The target is a protein from the fungus Dentiscutata erythropus, annotated as 21485_t:CDS:1; the sequence here may be one domain of it. Its binding site is an extended helical surface, with aliphatic and aromatic side chains interspersed with polar ones.

Target sequence: MSNKIFDNYFKNLDKILSINGEITNLQAKLINEFDKLKDLDSTSPEYEELCLNIETNNIILVNLLEEYTDFININTIEGDKYIEEKFNLTNNITKYLLEIKKR

The starting design is a 76-residue minibinder that lays two helices along this surface.

Starting sequence: ENIKEYIKELIKFSKLLKKTKELIEKIRKAEDNPDELKELIREFYEIEKEVEKQLKKVKGAGSKIASEIIKKKRKK

All the structures and binding effects described here come from computation rather than experiment. Each variant is built on, and compared with, the working design, meaning the best one so far.

The first variant combines Leu17→Phe and Ile27→Gly in the binder's first helix. Leu17 lies against target Asn20, Ile23 and Tyr68, with a backbone hydrogen bond to Asn20, while Ile27 touches target Leu13. Predicted affinity decreases sharply, and no reliable pose emerges. The ring may crowd the leucine's site, or glycine may cost both packing and helix stability.

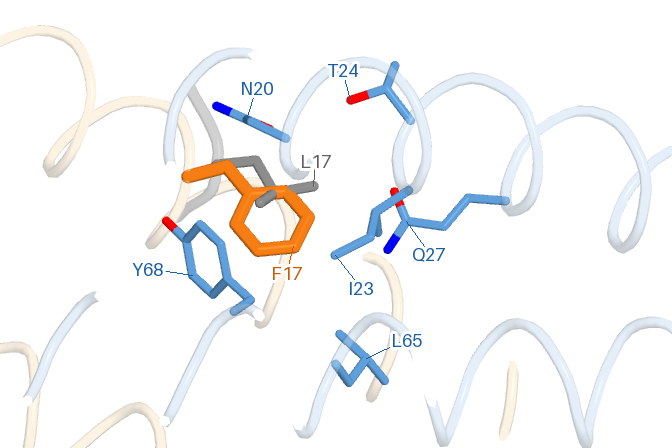
Leu17→Phe, with the old side chain in gray, the new one in orange and target residues, including Asn20, Ile23 and Tyr68, in blue. Throughout, dashed lines are the polar contacts of just the one model drawn; the discussion ignores those that don't recur across predictions.

Ile3→Val trims a side chain near the binder's N-terminus that rests on target Phe34. Predicted affinity is essentially unchanged, and the substitution is not kept. Valine still reaches Phe34, so the extra methyl group seems dispensable.

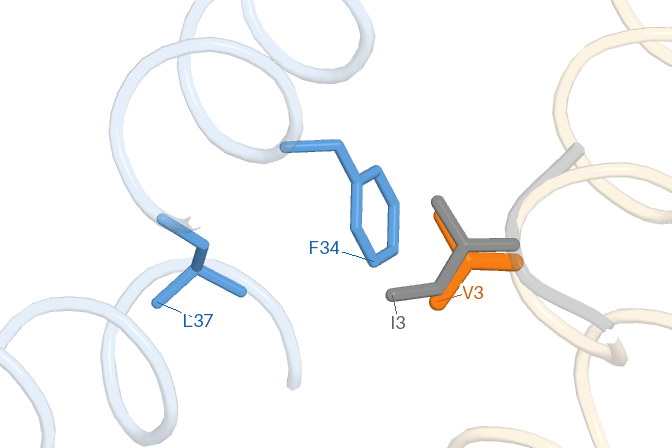
Ile3→Val beside target Phe34 and Leu37.

Leu10→Asn in the first helix comes with Leu37→Tyr and Ile69→Met in the second. Leu10 contacts target Gln27 and Ile31, Leu37 meets target Tyr82, and Ile69 touches target Cys51. Together they are predicted to diminish binding greatly, and the binder can no longer be placed with confidence. An amide in a partly nonpolar site and an oversized ring at 37 are both plausible causes.

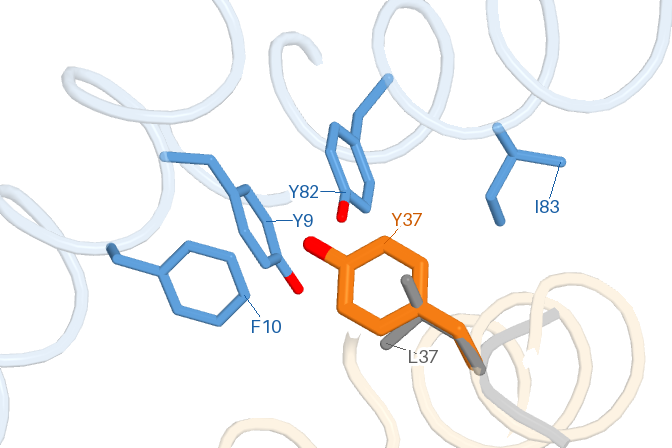
Leu37→Tyr, laid onto the working design's pose, with target Tyr9, Phe10, Tyr82 and Ile83.

Glu31→Ala alters the loop between the binder's helices, where the glutamate leans on target Phe10. Predicted affinity increases, and this becomes the working design. Alanine keeps the Phe10 contact, and its backbone hydrogen-bonds to target Lys86. A small nonpolar group probably suits the aromatic surface better than a carboxylate, which prefers to stay hydrated.

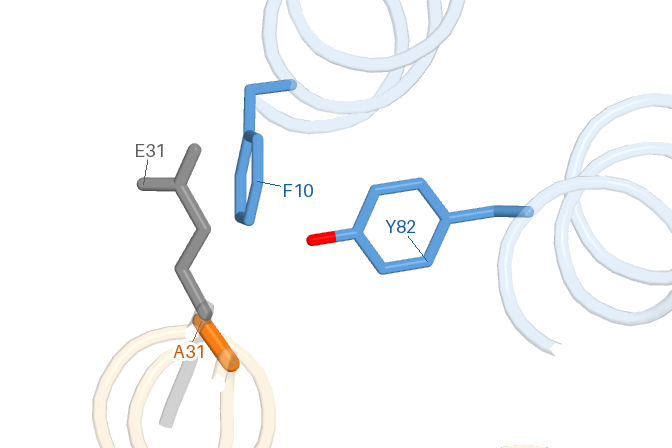
Glu31→Ala near target Phe10 and Tyr82.

The next variant carries Leu10→Ser, Phe13→Gln and Ile70→Asn. Leu10 now touches target Leu30 and bonds through its backbone to Gln27, Phe13 sits against target Leu65 and Tyr68, and Ile70, in the second helix, has no consistent partner. There is a large decrease in predicted affinity, with no dependable pose. Making two neighbouring hydrophobic contact residues polar is the likeliest explanation, though the substitutions cannot be separated.

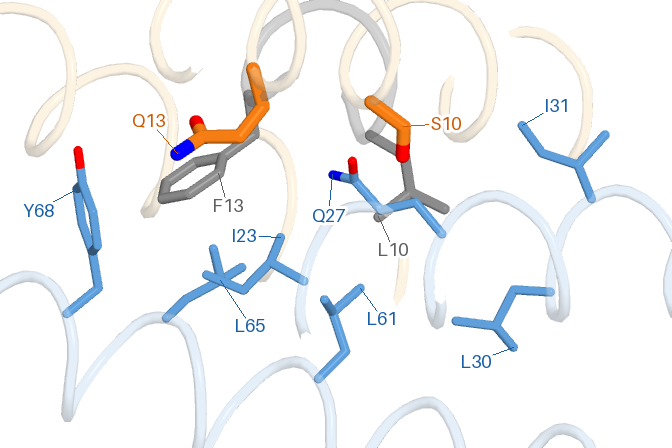
Phe13→Gln and Leu10→Ser, with target residues including Gln27, Leu30, Leu65 and Tyr68.

Leu17→His, Ile24→Tyr and Glu48→Met involve both helices. Leu17 occupies its site at target Asn20, Ile23 and Tyr68; Ile24 meets target Leu13, Ile16 and Leu17; and Glu48 lies along target Ile72 and Asn73. Predicted affinity decreases steeply, and the complex is too uncertain to read contacts from. Rigid, partly polar rings may fit poorly where the two aliphatic side chains sat.

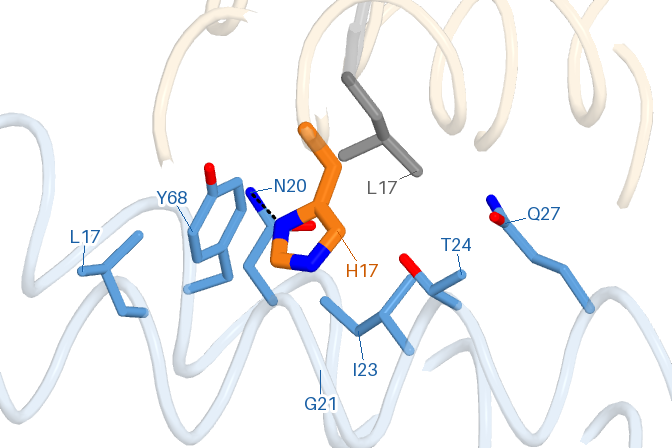
Leu17→His among target residues including Asn20, Ile23 and Tyr68.

Ile3→Ser is then combined with Arg42→Leu and Ala66→Val. Ile3 touches target Phe34, whereas the other two, both in the second helix, make no persistent contact. This set is predicted to boost binding substantially and is carried forward. Ser3 stays against Phe34, Leu42 reaches target Ile83, and Val66 meets target Glu55. Added nonpolar packing at both ends of the second helix could explain the gain, but no single substitution can be credited.

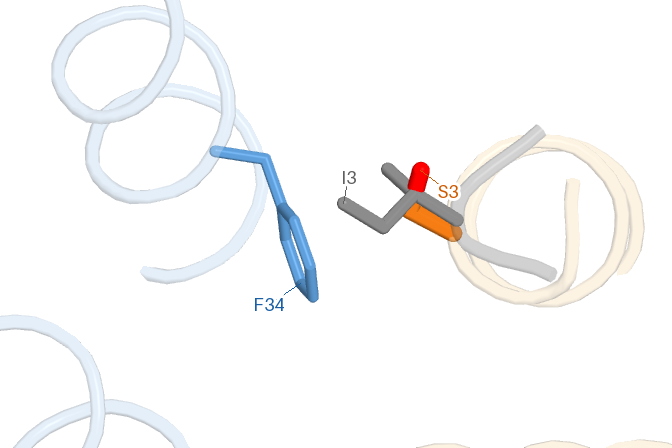
Ile3→Ser next to target Phe34.

Leu10→Met and Arg28→Tyr both fall in the first helix. Leu10 contacts target Gln27 and Leu30, while Arg28 lies on target Phe10, hydrogen-bonds to its backbone and forms a salt bridge with target Asp14. Predicted affinity increases, so both join the working design. Met10 retains the leucine's partners and adds target Ile31; Tyr28 rests against Phe10 and hydrogen-bonds to Asp14. Methionine offers flexible reach while staying nonpolar, unlike the earlier asparagine and serine, and tyrosine can serve both an aromatic and an acidic neighbour. Either or both may be responsible.

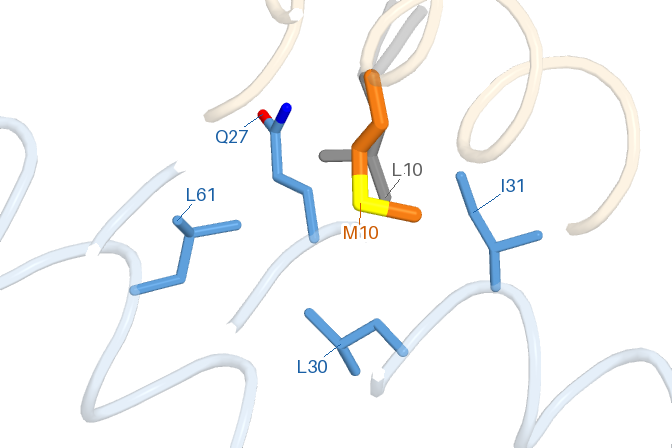
Leu10→Met with target Gln27, Leu30, Ile31 and Leu61.

Asp35→Ser changes a residue early in the second helix that touches target Phe87. Predicted binding holds level, and aspartate stays. Serine only grazes the ring, which suggests that this contact contributes little.

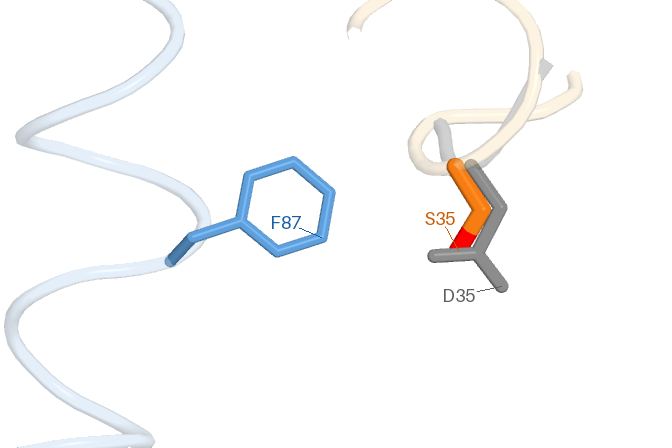
Asp35→Ser beside target Phe87.

Another variant joins Tyr6→Phe, Leu17→Asp and Lys73→Leu. Tyr6 contacts target Phe34 and hydrogen-bonds to Asn58, Leu17 still meets target Asn20, Ile23 and Tyr68, and Lys73 pairs with target Glu55. The combination is predicted to diminish binding severely. Phe6 touches target Leu30 and Phe34, and Leu73 finds target Glu48 and Leu52, but the hydrogen bond and salt bridge are gone. Asp17 keeps only Asn20. A charge in that largely nonpolar site is probably costly, although the lost polar bonds may matter too.

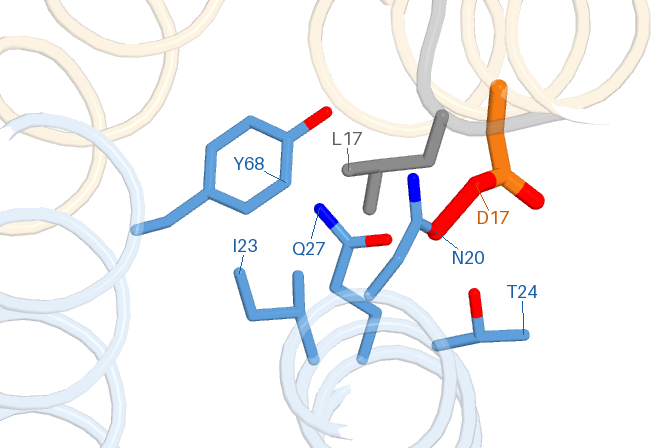
Leu17→Asp, with target residues including Asn20, Ile23 and Tyr68.

Lys76→Arg replaces the binder's C-terminal residue, which has no stable contact with the target. Predicted affinity stays about the same, and lysine remains. Arginine finds no partner either, as one might expect outside the interface.

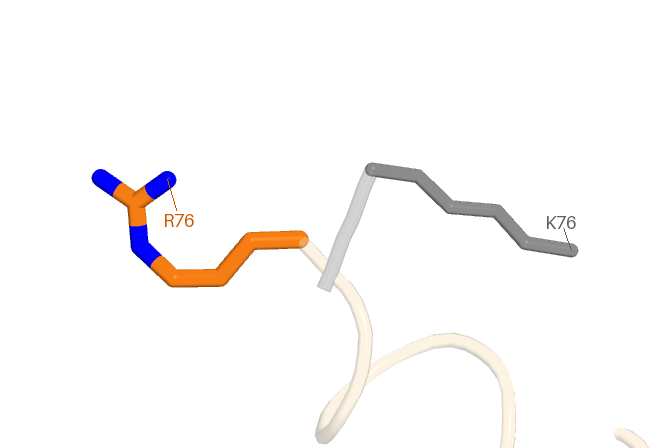
Lys76→Arg, with no target residue close enough to draw.

Glu52→Leu sits midway along the second helix, where glutamate only brushes target Thr69, Ile72 and Asn73. The predicted effect on binding is neutral, leaving the working design as it is. Leucine does settle against Thr69 and Ile72, so the contacts alone do not explain the lack of gain.

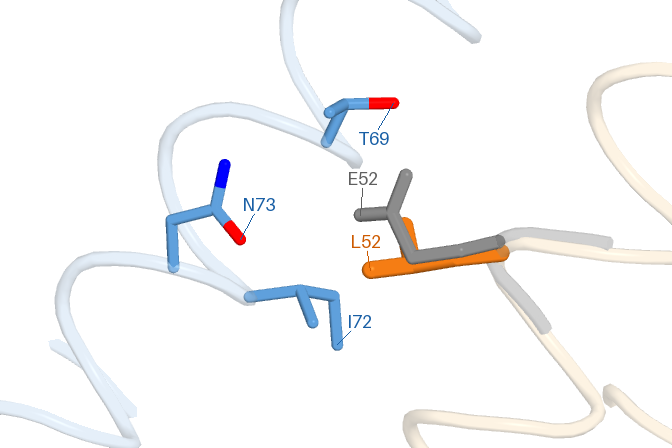
Glu52→Leu facing target Thr69, Ile72 and Asn73.

Glu52→Tyr puts an aromatic ring in place of the same loosely engaged glutamate. Predicted affinity scarcely moves, and tyrosine is not adopted. It contacts target Thr69 and Ile72 and adds a hydrogen bond to Asn73. Perhaps this position is exposed enough that new contacts merely replace interactions with water.

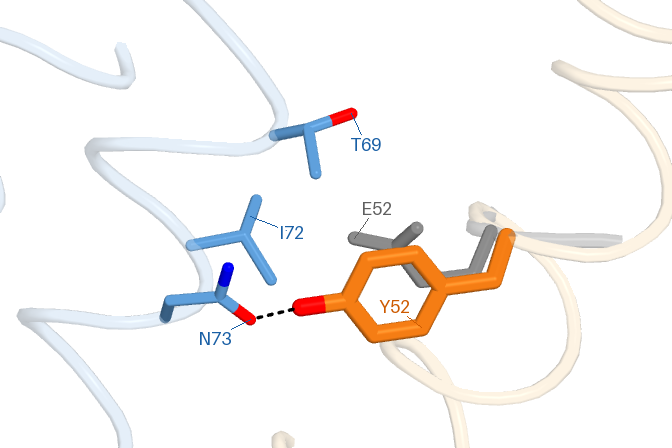
Glu52→Tyr facing target Thr69, Ile72 and Asn73.

Glu48→His is paired with Glu52→Leu, one helical turn away. Glu48 lies on target Ile72 and hydrogen-bonds to Thr76, while Glu52 makes its glancing contacts. No appreciable change in binding is predicted, and neither is kept. His48 holds on to Ile72 and bonds to target Asn75 instead, and Leu52 again meets Thr69 and Ile72. One polar contact may simply stand in for another.

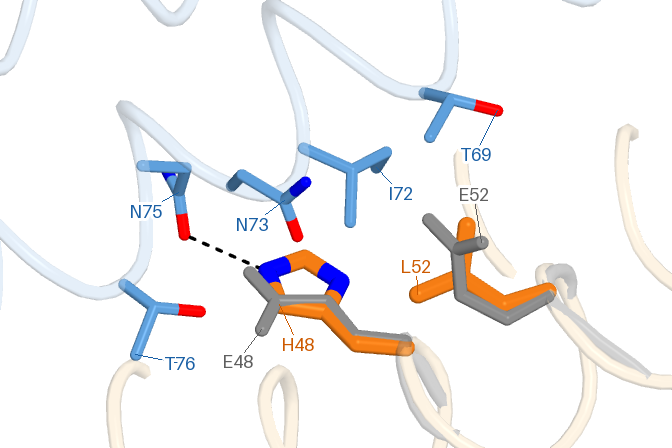
Glu48→His and Glu52→Leu, with target residues including Ile72, Asn75 and Thr76.

Phe13→Leu is tried together with Glu48→His. Phe13 now nestles among target Ile23, Gln27, Leu65 and Tyr68, and Glu48 engages target Ile72 and Thr76. Predicted affinity decreases. Leu13 retains only Gln27, and His48 touches Ile72 without a hydrogen bond. Since histidine is tolerated in the preceding variant, the likelier cause is the loss of the ring, which spans a gap that leucine apparently cannot.

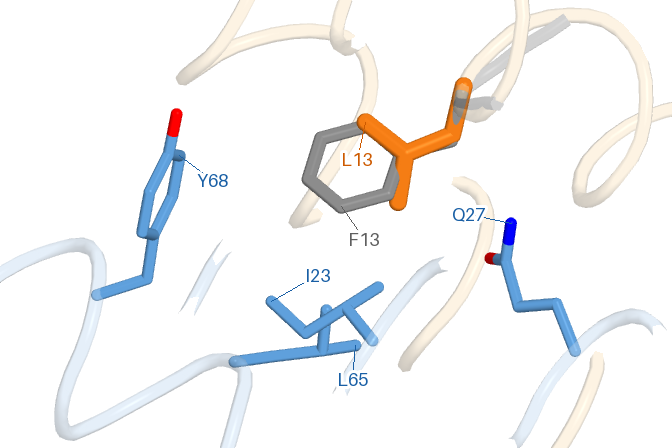
Phe13→Leu among target Ile23, Gln27, Leu65 and Tyr68.

Glu52→Leu is also combined with Lys72→Arg, further along the second helix. Glu52 skims target Thr69, Ile72 and Asn73, and Lys72 just reaches target Tyr47. Predicted affinity is about level, so the pair is set aside. Leu52 packs as before and Arg72 hydrogen-bonds to Tyr47, but these seemingly peripheral contacts bring no evident benefit.

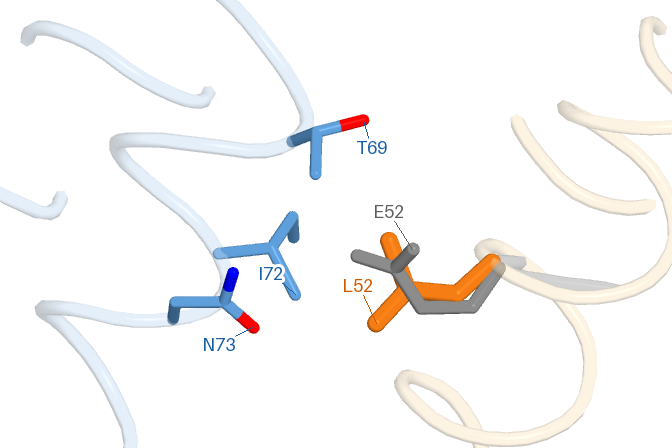
Glu52→Leu, from the variant with Lys72→Arg, near target Thr69, Ile72 and Asn73.

The best design overall carries Ile3→Ser, Leu10→Met, Arg28→Tyr, Glu31→Ala, Arg42→Leu and Ala66→Val. Its predicted binding is far better than that of the starting design, and its interface is modelled with confidence.

Final sequence: ENSKEYIKEMIKFSKLLKKTKELIEKIYKAADNPDELKELILEFYEIEKEVEKQLKKVKGAGSKIVSEIIKKKRKK

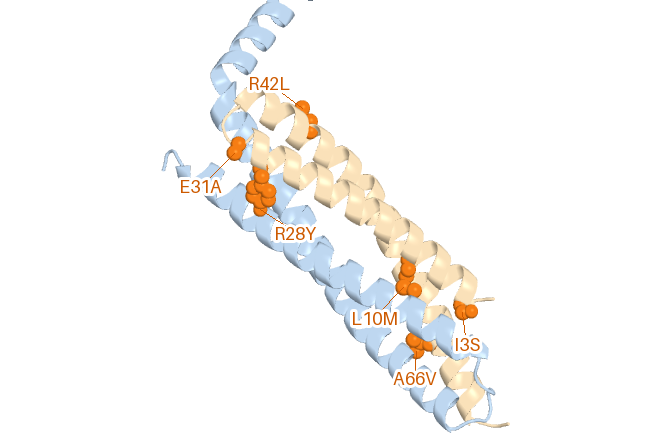
The final complex, with the target in pale blue, the binder in pale orange and side chains that differ from the start as orange spheres.

For this target, the predictions favor a hydrophobic stripe along the binder's first helix: methionine or leucine at 10 against target Leu30 and Ile31, phenylalanine at 13 bridging target Ile23, Leu65 and Tyr68, and leucine at 17 beside target Ile23 and Tyr68. Isoleucines at 24 and 27 continue the stripe over target Leu13. Around target Phe10 they favor alanine over glutamate at 31, the only gain traced to a single substitution, and the best design adds tyrosine at 28. On the second helix, nonpolar residues at 37, 41 and 42 cover target Tyr82 and Ile83, with valine at 66 near target Asn58.

Binder positions 3, 35, 48, 52, 72 and 76 appear more permissive, and extra contacts at 52 or 72 leave predicted affinity flat. The changes to avoid, bearing in mind that each is seen only in combination, are polar or charged residues at 10, 13 and 17, a smaller side chain at 13, rings at 17, 24 or 37, glycine at 27, and removal of the polar bonds made by binder Tyr6 and Lys73.